Designing a minibinder against a beta/gamma crystallin 'Greek key' domain-containing protein

Target sequence: MNIFTKVPGLAKQTSKLGSVLQRAFYGSSGRVTLFEQRNFAGRRLDLTSDCQKLSEKNFPDRCNSVQVESGAWVAYEHENFRGRQYLWDMFDKGEYNCTDRWCAQGDHISSVRAVKQDNNPPRAQLFERAGFSGKKTELQDDIPNLMSRYSLSRVSSIRVMGGTWVAYQEPNYRGAHYTLEKKDYNNFSDWGAQNSTIGSIRRIRFS

Starting binder: SDLQEAVEIWKQNNAMFMALAGEKEGRKMLRMLKRALRMKRRLDRMSPNSREYRRLKRRFRRLRARIMRALARMEARL

Backbone model:
């Protein structure tokens, strides 16, 4: 205990300053700017929290470039976080000048949510079969090619014990992809996939 | 804005924060907060596709990190 614990209101005001600065610099869940046109042109929308329906904020359901300021975000093809998902994070400085940068075939985006960050040491377990059975492979780092590294052909359940991950259908972080937050995924449908194919997996970058 | 709110919180509690941070470090912290506010206002008026925006944004991010480190040092003394 030091002399500062006896100054009335000091700890409270210091905590208040910290909360305000965190919000000012990073938002409560992060900050992302969506742009209607390529190369950061056209109508723009700043988000600091989840948005279940972009049209309610007078933004067209077409997004062709994105700047992530902080955090990580999942964009969805349909309202209420449904349909094909796309990750926008701080990988490659958070700059997405066109839809190819998030592996999309079109520009239709109707909802966006923040990914919850987990600060525990990164650790995930990949299981061959649903219900956490079959061959188990444990990861603590990015794997650009699961087949070449582990001879892994199928992943049907996943436990995320630490960190936040994104799994890609193709090697080298390409193709359809799915965010993996700290929880148990009993079957590939629980992370939004239609099959058990995962070619690469990396940590989501929040800064 | 939220940064203007941060500046006002500091000004309203200046004596306490100066005591906690130290006079030299407290003056520096207030200057950094005000500078960050000015940079944020400029950035909000600029096209994010410009080279000038990218340069200023990098400077803003560095200043942000310095402010948050200074805050962490203050919190550690409590």

Every structure and outcome here reflects a computed view of the interface, and none was measured at the bench.

1. The first variant carried F17N+R64Y. Binder F17 had rested on target Q13, T14 and L17, while binder R64 touched target F25 and Y26 and paired with E69. The variant was expected to be a much weaker binder than the starting baseline. It could not be placed reliably, perhaps because a hydrophobic anchor and a salt bridge went together.

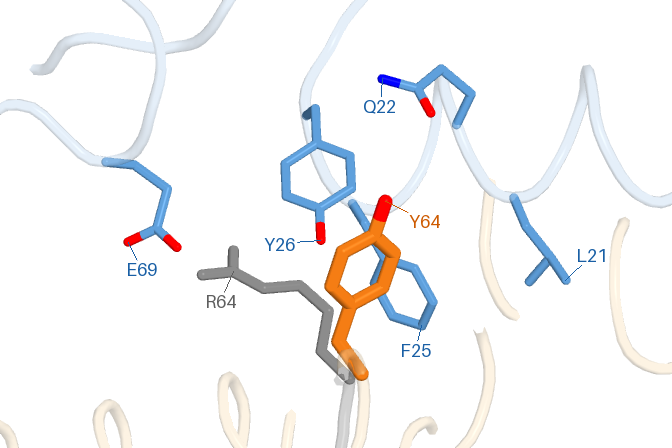
R64Y overlaid on the baseline pose near target F25, Y26 and E69, with the old side chain gray, the new orange and target residues blue. Throughout, dashed lines are the polar contacts of just the one model drawn; the description keeps to bonds found in a majority of the models.

2. Next came R54K+R64K+L78V. Binder R54 had no steady partner, R64 met target F25, Y26 and E69, and the binder's terminal L78 touched target L10, A11 and T14. Predicted binding was about the same, and the baseline stayed. Lysine kept the salt bridge and valine kept leucine's partners, which probably cushioned the swaps.

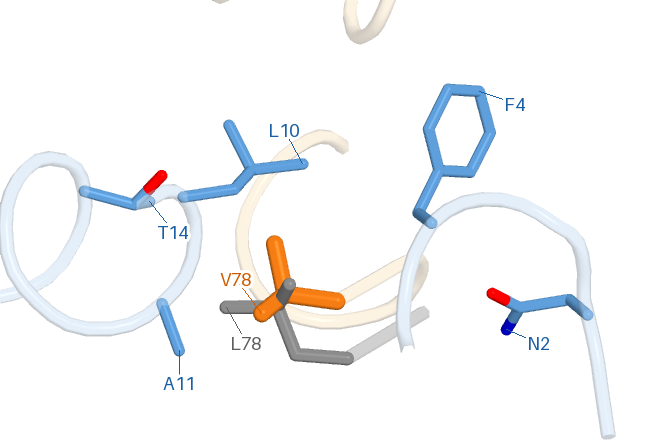
L78V beside target L10, A11 and T14.

3. M16K+K57Y+R61K replaced a methionine lying against target V7 and L10 and two residues paired with target E69. A comparable binder was expected, so nothing was carried forward. Binder K16 hydrogen-bonded to the backbone of target P8, while binder Y57 leaned on target E69 and the new K61 kept its salt bridge. Gains and losses may have balanced.

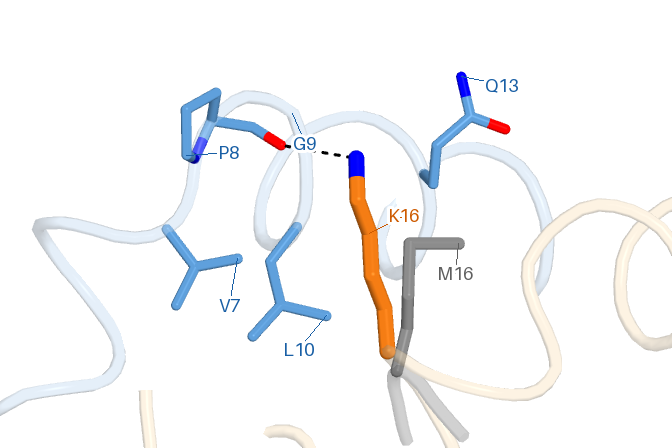
M16K beside target V7, P8 and L10.

4. Before D2N+A72R+E75F, binder D2 paired with target R23 and touched A24, binder A72 had no steady partner, and E75 grazed target T14. This variant was expected to be a stronger binder and became the baseline. On binder helix 3, R72 formed a salt bridge with target E95, and the new phenylalanine covered target T14, S15 and F91. These additions plausibly outweighed the lost pairing with target R23.

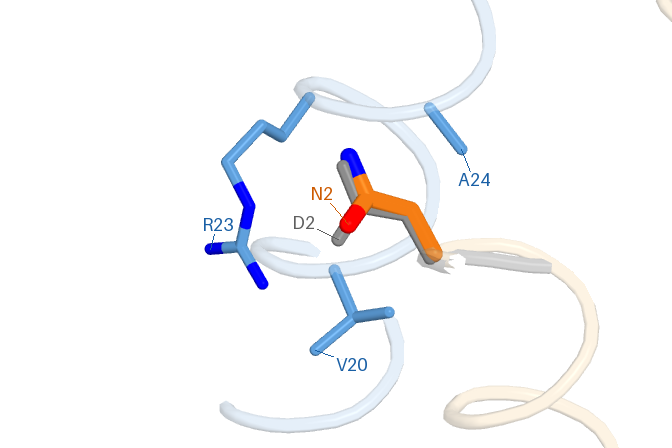
D2N near target R23 and A24, with the old binder overlaid on the new pose.

5. L3I+M68Q+F75M altered the binder's contacts with target A24 and F25 (from L3), F25, Y26 and M90 (from M68), and T14, S15 and F91 (from F75). The prediction was a weaker binder, and it was dropped. Binder Q68 and M75 only brushed the target, suggesting that helix 3 had lost useful hydrophobic packing.

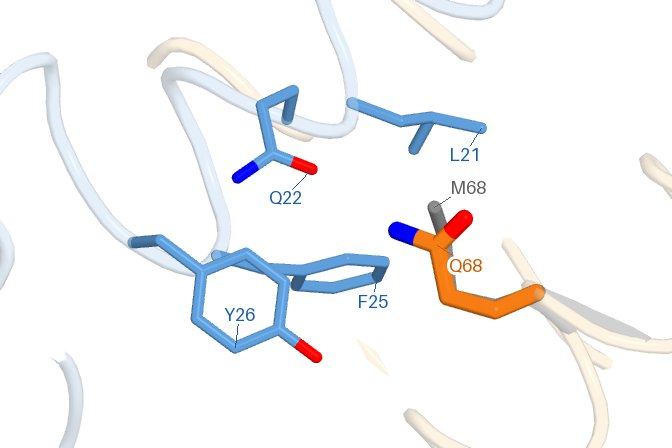
M68Q near target F25 and Y26, with the old binder overlaid on the new pose.

6. N13S+L20Y+L33A replaced an asparagine hydrogen-bonded to target Q13, a leucine on target F4 and L10, and another on target L21. Expected to be a weaker binder, the variant was set aside. Serine kept the hydrogen bond, but tyrosine lost target F4 and alanine fell short of target L21, so thinner nonpolar contact was a likely cause.

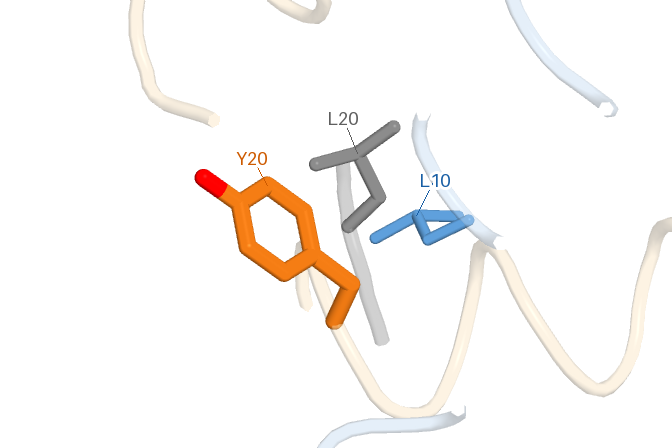
L20Y near target L10, with the old binder overlaid on the new pose.

7. In N13Q+I67W+F75H, the old residues had met target Q13, F25 and the T14/S15/F91 patch, respectively. A much weaker binder was expected, and the baseline held. No dependable pose emerged. Tryptophan may have crowded target F25, though its effect could not be separated from the other swaps.

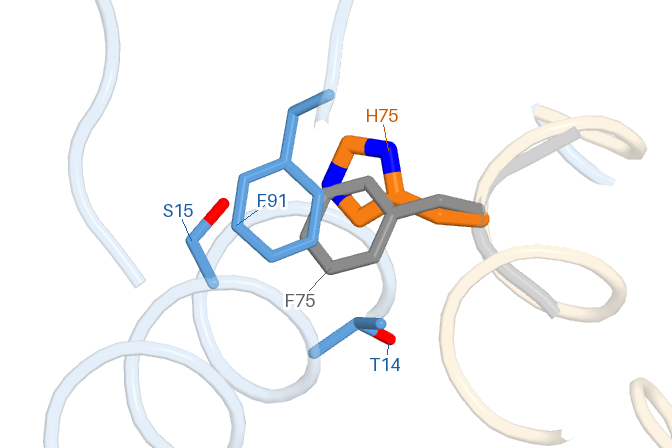
F75H overlaid on the baseline pose near target T14, S15 and F91.

8. K57Q+A65K+L78N followed. Binder K57 by now lacked a steady partner, A65 grazed target E69, and binder L78 lay on target L10, A11 and T14. The prediction was a stronger binder, which became the baseline. The new side chains made little contact themselves and did not explain the gain. Elsewhere, binder L71 reached target L21, and binder R77 formed a backbone hydrogen bond with target F91.

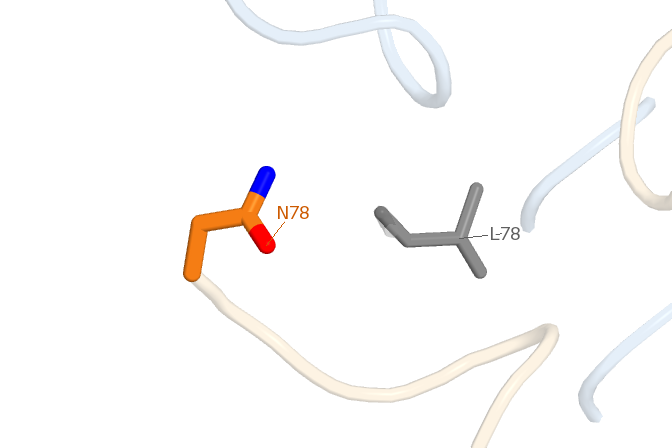
L78N with the old binder overlaid on the new pose and no target residue close enough to draw.

9. M16E+Y53E put glutamates in place of a methionine touching target V7, G9 and L10 and a tyrosine with no steady contact. Expected to be a stronger binder, it became the baseline. The pose shifted: binder N49 touched target R43 and hydrogen-bonded to the backbone of target R44, and binder R54 reached target G42. The glutamates' only partner was target V7, so the benefit was probably indirect.

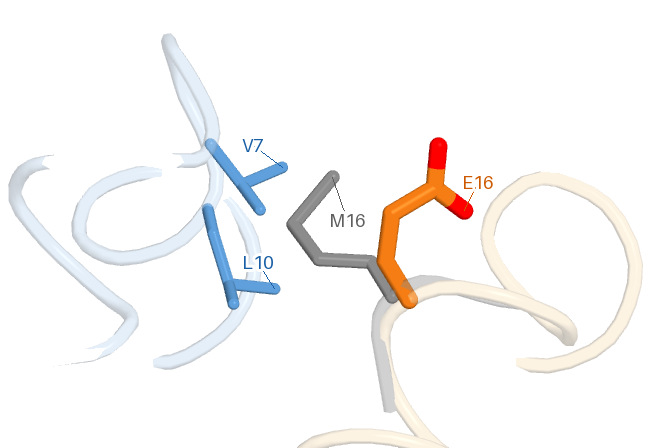
M16E near target V7 and L10, with the old binder overlaid on the new pose.

10. F17L+R64F+I67W changed the phenylalanine on target L10, Q13, T14 and L17, the arginine on target F25, R31 and E69, and the isoleucine on target F25. The variant was expected to be a much weaker binder and was discarded. Its placement was uncertain, as in variants 1 and 7, suggesting that at least one of these positions tolerated little change.

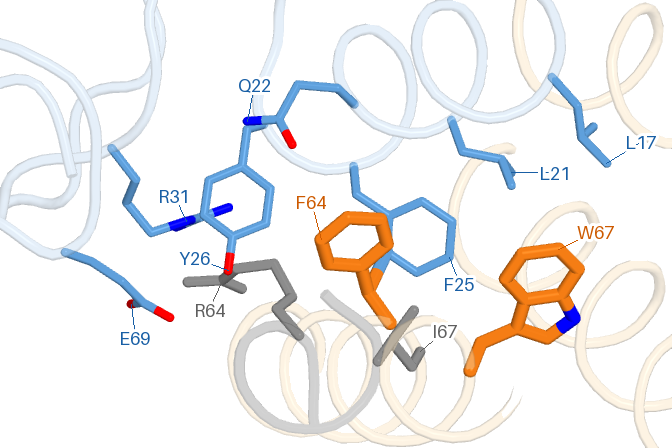
R64F+I67W near target F25, R31 and E69.

11. Before E16I+A19M+N78P, binder E16 touched target V7, and binder A19 grazed target I3. Binder N78 now lay on target I3 and F4 and made a backbone hydrogen bond with target N2. A weaker binder was expected, leaving the baseline in place. In a shifted pose, isoleucine reached target L10 and methionine target V7, but proline only skimmed target N2. Losing the terminal contacts may have outweighed those gains.

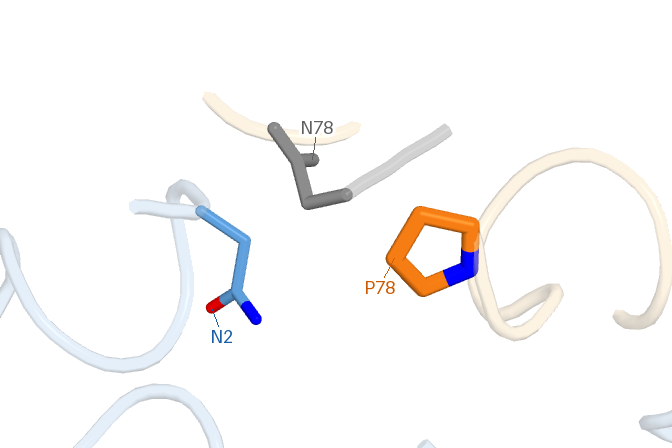
N78P near target N2, with the old binder overlaid on the new pose.

12. Q57Y+R61K replaced a glutamine against target R44 and an arginine that touched target Q67 and bridged E69 and E95. The prediction was a much weaker binder, and neither swap was kept. Tyrosine gained a hydrogen bond to target D46, but lysine formed neither salt bridge. The same two residues had been tolerated in variant 3, perhaps because lysine there still paired with target E69.

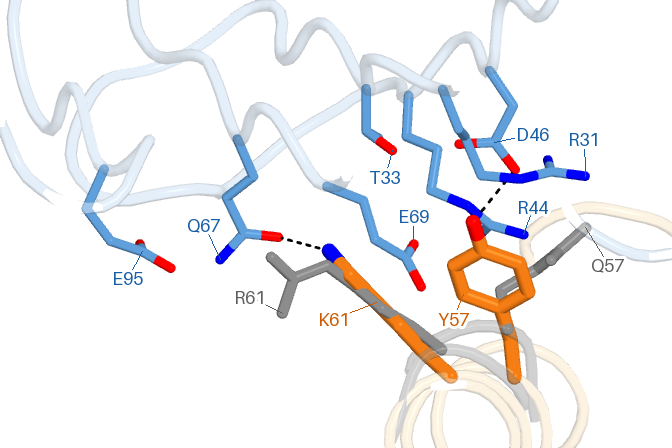
Q57Y+R61K near target R44, D46, E69 and E95.

13. E5L+I9L+E16D varied binder helix 1, where the old residues touched target V20, the K16/L17/V20 patch and V7, respectively. Expected binding hardly moved, and the baseline stayed. Contact with target V20 faded while the other partners remained, suggesting that it was a minor contributor.

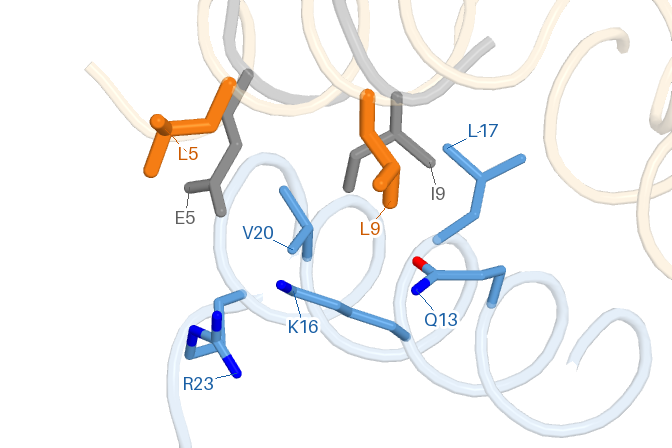
E5L+I9L near target K16, L17 and V20.

14. I9V+R61K+I67A shortened residues that met target K16, L17 and V20 (from I9), Q67, E69 and E95 (from R61), and F25 (from I67). This was expected to be a much weaker binder and was dropped. With no reliable pose, lost salt bridges and a gap beside target F25 were only possible explanations.

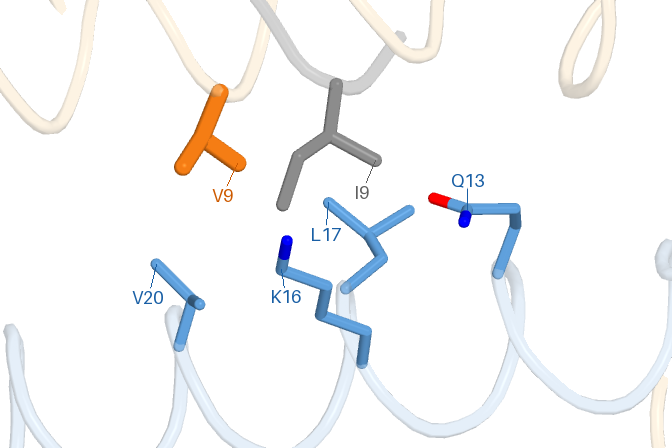
I9V overlaid on the baseline pose near target K16, L17 and V20.

15. In N2Y+I9F+L33E, the asparagine had touched target A24, the isoleucine target K16, L17 and V20, and the leucine target L21. A much weaker binder was predicted, so the baseline held. Tyrosine added target R23, phenylalanine lost target V20, and glutamate sat against target L21. Placing a charge on that nonpolar surface was a plausible cost, though it was not tested alone.

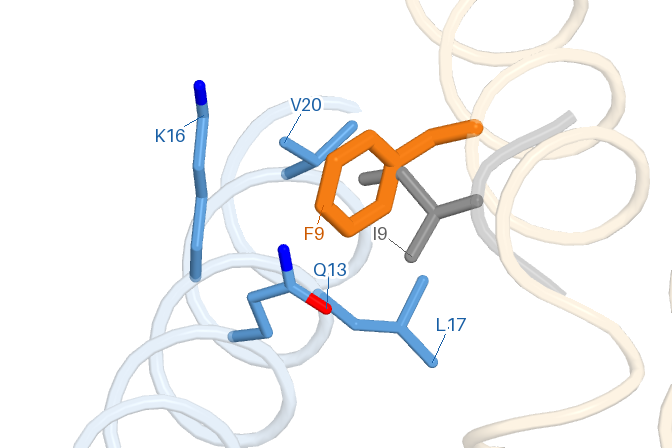
I9F near target K16, L17 and V20.

16. F17H+Q57K exchanged the ring on target L10, Q13, T14 and L17 and the glutamine beside target R44. Expected to be a much weaker binder, the variant was discarded. It had no trustworthy placement. Histidine may have been too polar for the leucine patch, and lysine may have been repelled by target R44.

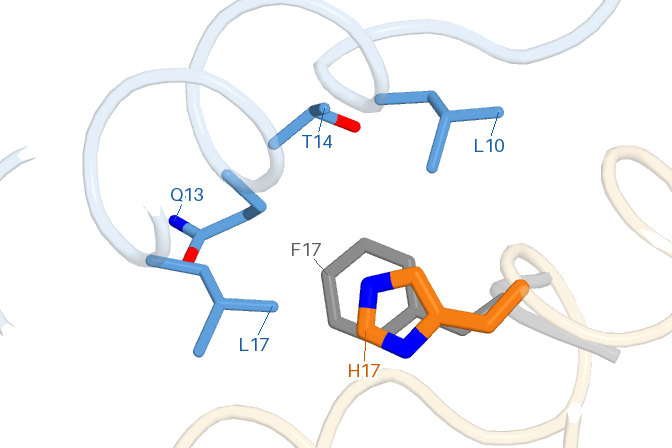
F17H overlaid on the baseline pose near target L10, Q13, T14 and L17.

17. L3M+F75L replaced a leucine on target F25 and a phenylalanine that now touched only target T14. Predicted binding was similar, and the baseline stayed. Methionine added target L21 and leucine kept target T14, suggesting that both positions accepted some other nonpolar side chains.

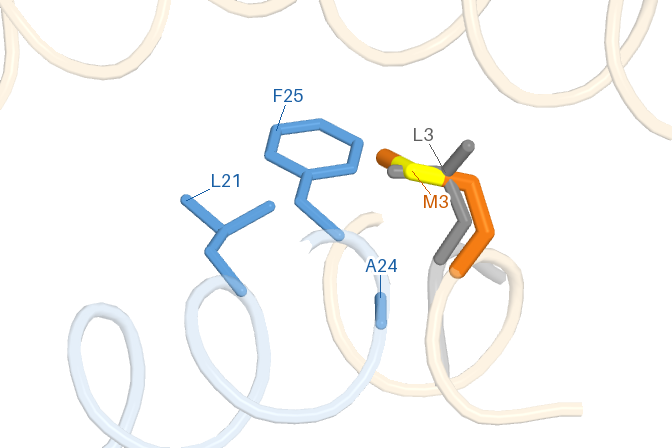
L3M near target L21, A24 and F25.

The best design was variant 9, carrying D2N+M16E+Y53E+K57Q+A65K+A72R+E75F+L78N. It was expected to be a much stronger binder than the start, and its interface was modelled with confidence.

Final binder: SNLQEAVEIWKQNNAEFMALAGEKEGRKMLRMLKRALRMKRRLDRMSPNSREERRLQRRFRRLRKRIMRALRRMFARN

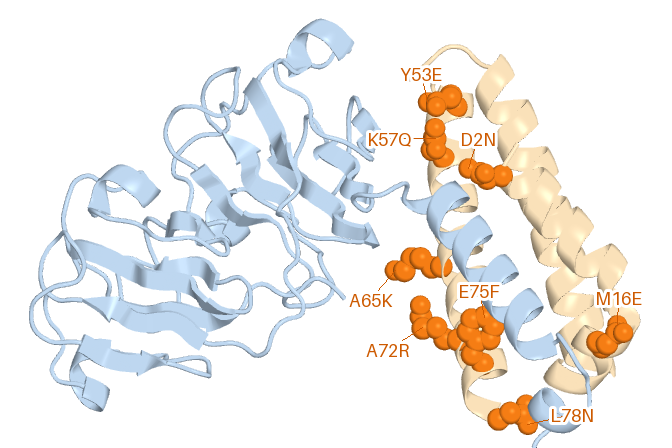
The final complex, with the target pale blue, the binder pale orange and side chains changed from the start as orange spheres.

The predictions favored nonpolar cover along the target's helical stretch from L10 to Y26. Binder I9, W10, F17 and L71 surrounded target L17, binder A6 and L33 met target L21, and binder L3, F60, I67 and M68 gathered around target F25. Every variant that changed binder F17 or I67 was predicted to bind much more weakly, though always alongside other swaps, which argued for keeping phenylalanine and isoleucine there.

Around this core, the predictions favored positive side chains at binder 61 and 64 facing target E69, with arginine at 61 also reaching target E95. Phenylalanine or leucine suited binder 75, and asparagine suited 78, while 16 accepted varied chemistry. Disfavored variants put polar or charged residues at binder 17, 33 or 68, an aromatic ring at 64, a much larger or smaller side chain at 67, or proline at 78.